The target was a response regulatory domain-containing protein from Chloroflexota: MAHDSVQNDRHRTSALPPSNVKTILLVEDDINIGEVLQQAITQETSFVVILVPDGFQALQMVKGIRPNLFILDYQLPRMNGIELYDRLHAIEELAHVPALMLSAHLPRHELNKRHIQGMSKPIDLDDFLQMIENLAV

The starting design was a 90-residue minibinder: GPTLERVRAMVEFLRGMAAQYRSEVENNKEWSEEDKKKIFAVVKKLEDFIDRVEAGGTTKHYDEDLKKMFRLIQEIRILQKDADARAAAQ

Predicted structure:
Amino acid sequence: MAHDSVQNDRHRTSALPPSNVKTILLVEDDINIGEVLQQAITQETSFVVILVPDGFQALQMVKGIRPNLFILDYQLPRMNGIELYDRLHAIEELAHVPALMLSAHLPRHELNKRHIQGMSKPIDLDDFLQMIENLAV
Amino acid sequence: GPTLERVRAMVEFLRGMAAQYRSEVENNKEWSEEDKKKIFAVVKKLEDFIDRVEAGGTTKHYDEDLKKMFRLIQEIRILQKDADARAAAQ
Repeated sequence: MAHDSVQNDRHRTSALPPSNVKTILLVEDDINIGEVLQQAITQETSFVVILVPDGFQALQMVKGIRPNLFILDYQLPRMNGIELYDRLHAIEELAHVPALMLSAHLPRHELNKRHIQGMSKPIDLDDFLQMIENLAV
Repeated sequence: GPTLERVRAMVEFLRGMAAQYRSEVENNKEWSEEDKKKIFAVVKKLEDFIDRVEAGGTTKHYDEDLKKMFRLIQEIRILQKDADARAAAQ
């Protein structure tokens, strides 16, 4: 841990939240959509949101954090959300972390095989926030 | 609730996005006229929404306005991705 401690914090090179705070890794390549989702979560919950634009940045980010929930767009550049999920869950420490997949056209077969919750775009923010509370227990 | 500063920040953000979307439709050479027309219609709805929010001058509708904004943004992006897919199939 940051252990800390040093802690406080403007000298720390880490932008990462403290380990006792629940975090969401949000992977969305449209910056405008991602910022709206991040703002809604921040305003209505105690979760900290880490927003990245693609799967490779997501895989880099999880080297430094242990998210409590993945929120993944299905249509991501170079690596789709199902491929990303598989890579994230292949990491032993993250294999138990639930995921929510977002898409205008949900890949139902792939979601069912993996027991991933899906939410169709356009996203209703109330439904979105409720799903987050249900998944990140 | 939200402050007037937060509402003004939302309006500024929305205007930037609306301008970006309008420019993308105006400058895109791959989309059909039919697809451009659909996208322009939703961009116009977003622009009209921004004008109404700014004219209202209040924070009490912030949550409702955010939901409406977000739906319009998502509709624009869905239409753009559909237009991209149709253009790529040509």

The site on the target combined a hydrophobic patch (Ile33, Val36, Leu37 and Leu125) with a loop running from Lys121 to Asp124. Acidic residues flanked it, including Asp29, Asp30, Glu44 and Asp126. The binder engaged this surface mainly through helix 3, while its helix 1 reached target Asn32. All structures and binding changes described here were computed predictions, not experimental observations. Each trial made one mutation in the parent sequence, meaning the best design up to that point.

Trial 1 made p.Lys81Arg in helix 3, where the lysine lay near the like charge of target Lys121. The predicted effect was strongly negative. The binder could no longer be placed reliably, and the contacts did not explain why a mutation that conserved charge cost so much.

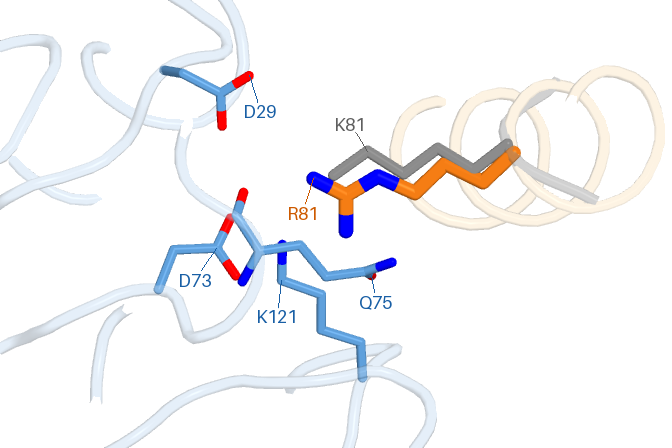
Binder p.Lys81Arg, overlaid on the parent pose near target Asp29, Asp73, Gln75 and Lys121, with the old side chain gray, the new one orange and target residues blue. In every panel, a dashed line is a polar contact in that particular model; the text goes by what most predictions agree on, which may be fewer bonds.

In trial 2, p.Arg6Asp reversed the charge of a helix 1 residue that only grazed target Gln43. This had a large negative predicted effect and left the binding geometry uncertain. So faint a contact offered no clear reason.

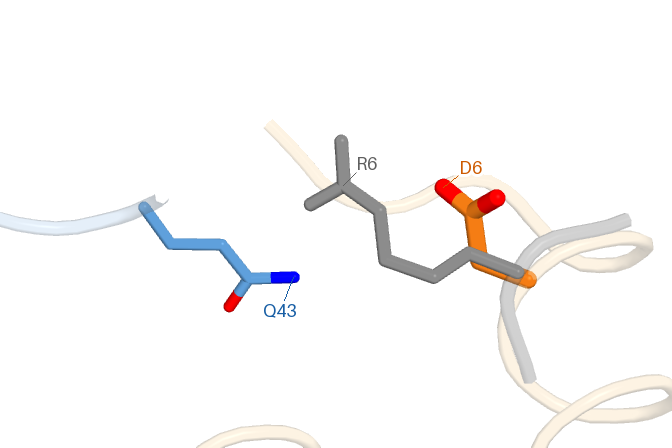
Binder p.Arg6Asp, overlaid on the parent pose near target Gln43.

Trial 3 tested p.Gln74Gly in helix 3. The glutamine rested against target Pro122 and Ile123 and hydrogen-bonded to the Ile123 backbone. The predicted effect was sharply negative, with no dependable model of the complex. Glycine has no side chain to make these contacts and tends to destabilize helices, and either could have contributed.

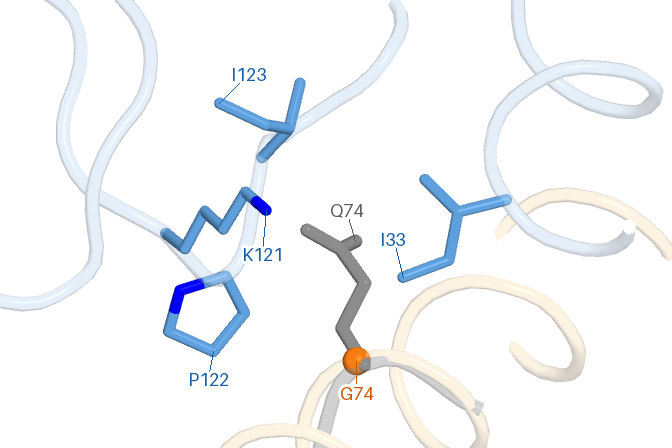
Binder p.Gln74Gly, overlaid on the parent pose near target Pro122 and Ile123.

With p.Lys67Gln, trial 4 replaced a helix 3 lysine that formed a salt bridge with target Asp126. A strongly negative predicted effect followed, and the binder's placement became doubtful. A neutral amide probably could not stand in for a positive charge beside this acid.

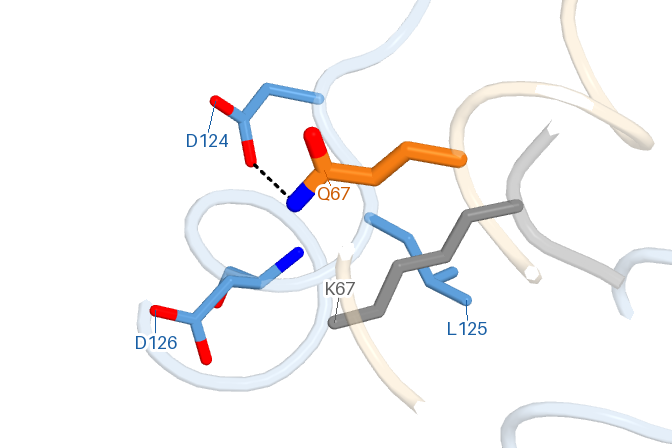
Binder p.Lys67Gln with target Asp124, Leu125 and Asp126.

Trial 5 introduced p.Gln74Met at the glutamine that gripped the backbone of target Ile123. Its predicted effect was negative by a wide margin, and no trustworthy complex emerged. Methionine has similar reach but no amide, which suggested that filling the space was not enough.

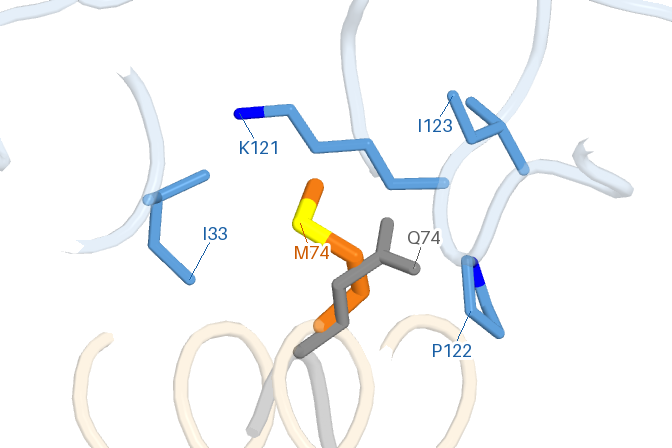
Binder p.Gln74Met with target Ile33, Pro122 and Ile123.

In trial 6, p.Phe70Leu replaced the helix 3 ring that lay on target Ile33, Val36, Leu37 and Leu125. The predicted effect was large and negative, leaving no well-defined binding mode. Leucine, although hydrophobic, was probably too small to cover the patch.

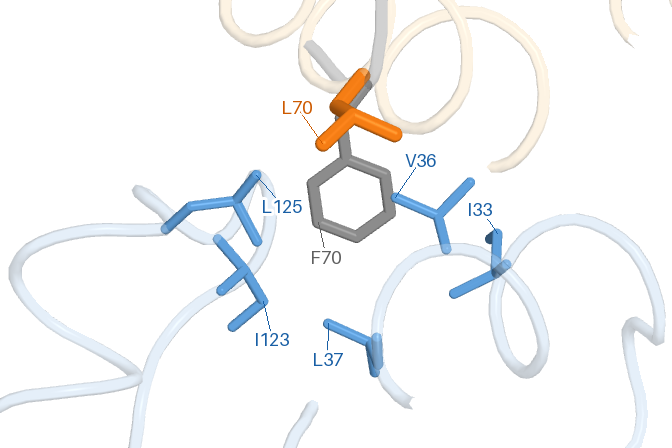
Binder p.Phe70Leu, overlaid on the parent pose near target Ile33, Val36, Leu37 and Leu125.

Trial 7 made p.Arg71Glu in helix 3, where the arginine leaned on target Pro122. The mutation had a strongly negative predicted effect, with no reliable placement. Glutamate may have been repelled by nearby target Asp124. The starting design remained the parent sequence.

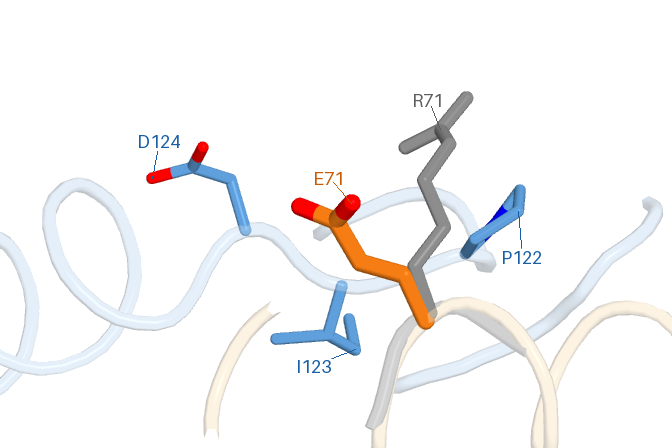
Binder p.Arg71Glu, overlaid on the parent pose near target Pro122, Ile123 and Asp124.

Trial 8 tested p.Asp63Arg, at a helix 3 aspartate with no consistent target contact. The predicted effect was strongly positive, and the variant became the parent sequence. Arg63 formed salt bridges with target Glu44 and Asp126 and packed against target Leu129. Binder Phe13 and Tyr21 gained packing, while binder Ile78 lost its contacts. Plausibly, the mutation removed a negative charge from acidic surroundings and supplied a side chain able to reach the surface.

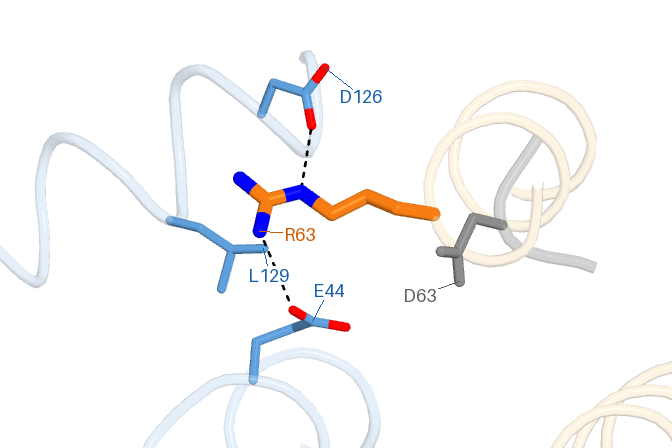
Binder p.Asp63Arg with target Glu44, Asp126 and Leu129.

In trial 9, p.Arg63Leu replaced the arginine that bridged target Glu44 and Asp126. The predicted effect was roughly neutral, and Arg63 was retained. Leucine packed against target Glu44 and Leu129 without salt bridges. The earlier gain therefore probably owed more to removing aspartate, or to packing, than to ion pairing.

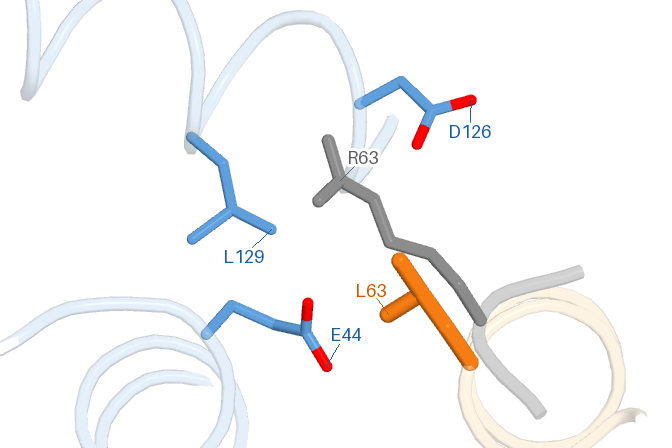
Binder p.Arg63Leu with target Glu44, Asp126 and Leu129.

Trial 10 made p.Gln74Asn, shortening the residue that touched target Ile33, Pro122 and Ile123 and bonded to the Ile123 backbone. The predicted effect was heavily negative, and the complex could not be modelled with confidence. An amide on a chain one methylene shorter probably could not reach that backbone.

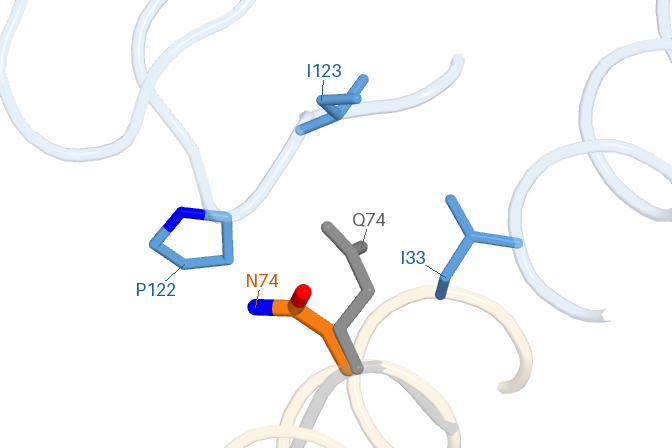
Binder p.Gln74Asn, overlaid on the parent pose near target Ile33, Pro122 and Ile123.

Trial 11 applied p.Arg6Asp to the current parent sequence, in which Arg6 formed a salt bridge with target Glu44. The predicted effect was positive, and the mutation was carried forward. Asp6 merely brushed target Gln43, but binder Arg63 now packed against target Glu44, and binder Gln20 and Tyr62 hydrogen-bonded to target Asn32 and Gln39, respectively. Some helix 1 packing was lost. Perhaps the two arginines had competed for Glu44, a conflict absent in trial 2. The same mutation thus had opposite predicted effects in different backgrounds.

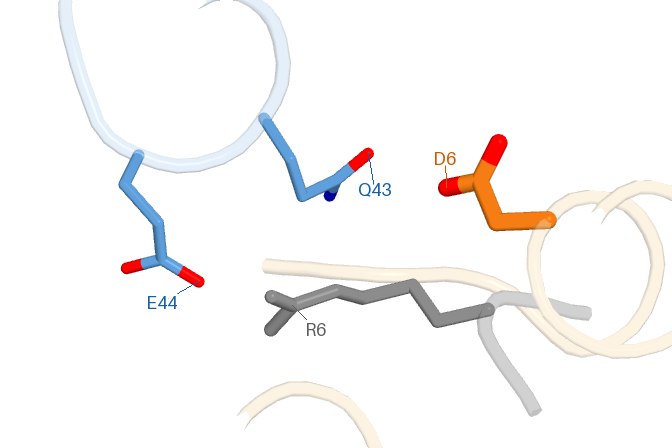
Binder p.Arg6Asp with target Gln43 and Glu44.

In trial 12, p.Arg77Tyr changed a helix 3 arginine that lay against target Asp30 and Ile33 and formed a salt bridge with Asp30. A large negative effect was predicted. Tyrosine kept the packing but not the ion pair, which pointed to a need for charge, although binder Gln20 also lost its hydrogen bond.

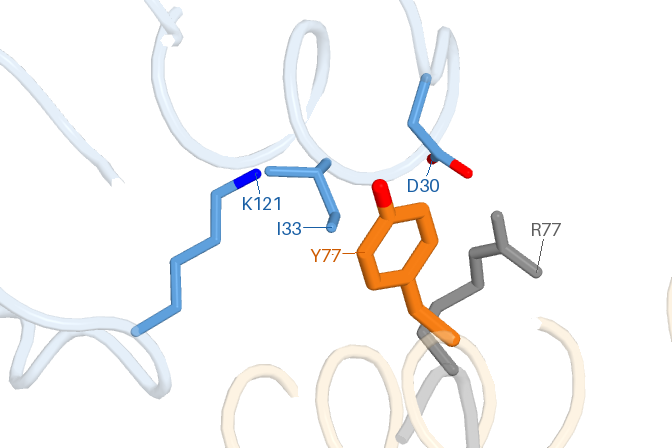
Binder p.Arg77Tyr with target Asp30, Ile33 and Lys121.

Trial 13 introduced p.Leu66Tyr in helix 3, where leucine nestled against target Val36, Ala40 and Leu125. The predicted effect was strongly negative. Tyrosine hydrogen-bonded to target Gln39 and the Val36 backbone and still touched Leu125, but no longer Ala40. The added bonds may not have repaid the cost of accommodating a larger, more polar side chain.

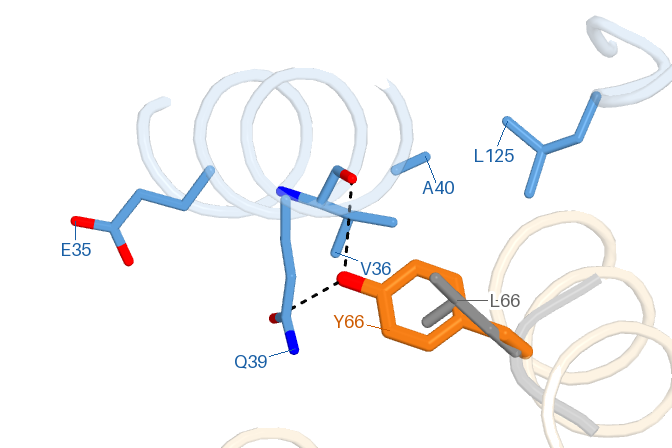
Binder p.Leu66Tyr with target Val36, Gln39, Ala40 and Leu125.

With p.Arg77His, trial 14 replaced the arginine paired with target Asp30. The predicted effect was negative, and large. Histidine hydrogen-bonded to Asp30 and preserved the packing there and on target Ile33. Being mostly uncharged, it apparently could not replace the salt bridge, in keeping with the tyrosine result.

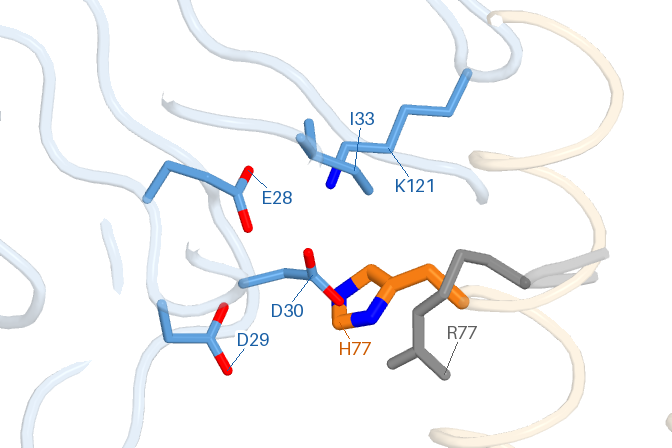
Binder p.Arg77His with target Asp29, Asp30 and Ile33.

Trial 15 made p.Met17Ala in helix 1, where methionine contacted target Asn32 and Val36. A positive predicted effect made this variant the parent sequence. Alanine still touched Asn32, which binder Phe13 now also reached, and binder Tyr21 gained packing and a hydrogen bond with target Asp30. Binder Tyr62 lost its bond to target Gln39, and binder Arg63 let go of target Glu44. The smaller side chain may have allowed the neighbouring rings to settle closer.

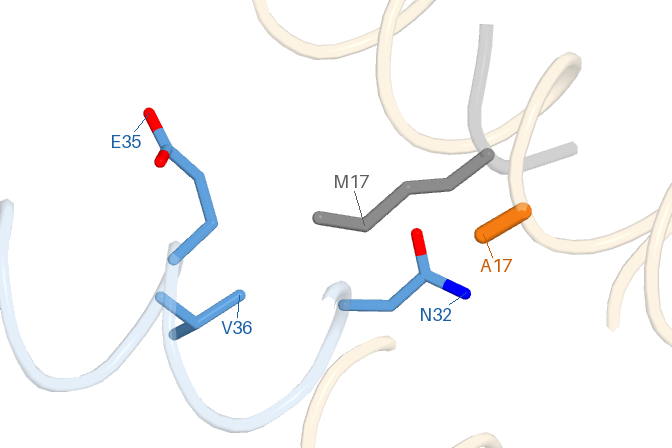
Binder p.Met17Ala with target Asn32, Glu35 and Val36.

Trial 16 tested p.Gln74Ile, at the glutamine bonded to the backbone of target Ile123. Its predicted effect was strongly negative. Isoleucine packed against target Ile33, Lys121 and Pro122 but made no hydrogen bond. Loss of that bond was an explanation consistent with glycine, methionine and asparagine as well.

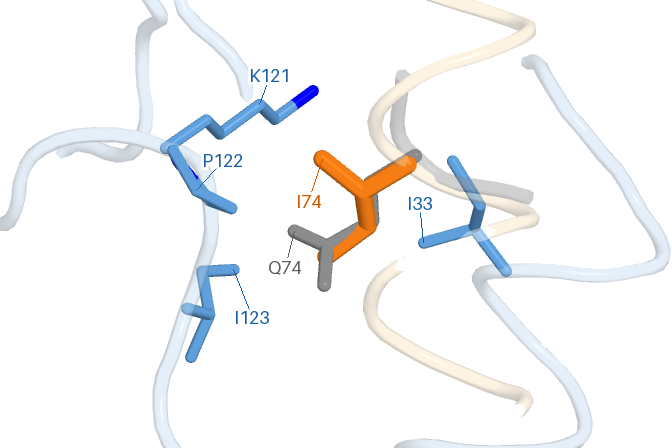
Binder p.Gln74Ile with target Ile33, Lys121, Pro122 and Ile123.

In trial 17, p.Ile78Trp enlarged a helix 3 residue that sat against target Ala104, Lys121 and Pro122. The predicted effect was negative. Tryptophan found no lasting contact, and binder Lys81 lost its salt bridge with target Asp29 and its packing on target Gln75. The indole was probably too bulky for this spot.

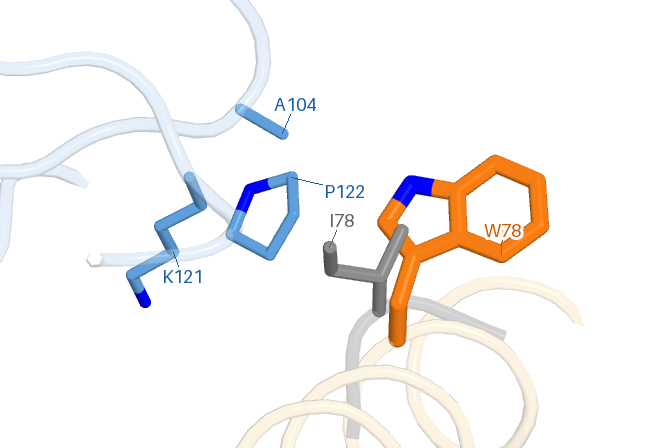
Binder p.Ile78Trp with target Ala104, Lys121 and Pro122.

The best design overall came from trial 15 and carried p.Arg6Asp, p.Met17Ala and p.Asp63Arg, whose combined predicted effect was strongly positive relative to the start: GPTLEDVRAMVEFLRGAAAQYRSEVENNKEWSEEDKKKIFAVVKKLEDFIDRVEAGGTTKHYREDLKKMFRLIQEIRILQKDADARAAAQ

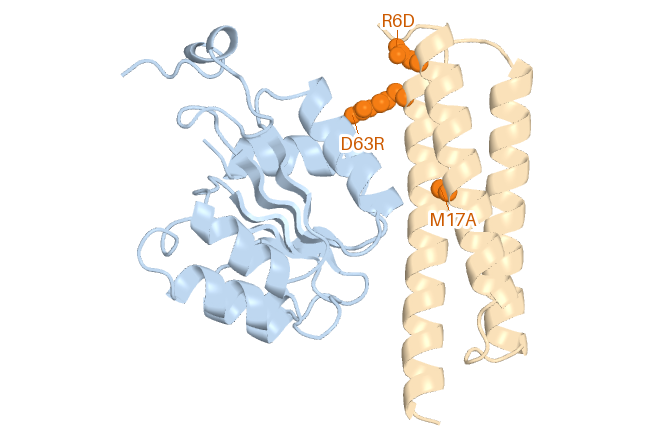
The final complex, with the target pale blue, the binder pale orange and the side chains that differ from the start as orange spheres.

For this target, the predictions favored an interface carried by binder helix 3: a broad aromatic ring at Phe70 on the hydrophobic patch, Gln74 reaching the loop backbone, and moderately sized aliphatic side chains at Leu66 and Ile78. Around that core they favored the binder's basic Lys67, Arg71, Arg77 and Lys81, with either arginine or leucine at position 63. In helix 1 they preferred alanine at 17, alongside Phe13, Gln20 and Tyr21 contacting target Asn32, and aspartate at 6 only once Arg63 was present. They argued against acids at binder positions 63 and 71, loss of charge at 67 or 77, bulky rings at 66 or 78, a smaller side chain at 70, arginine at 81, and every tested replacement of Gln74.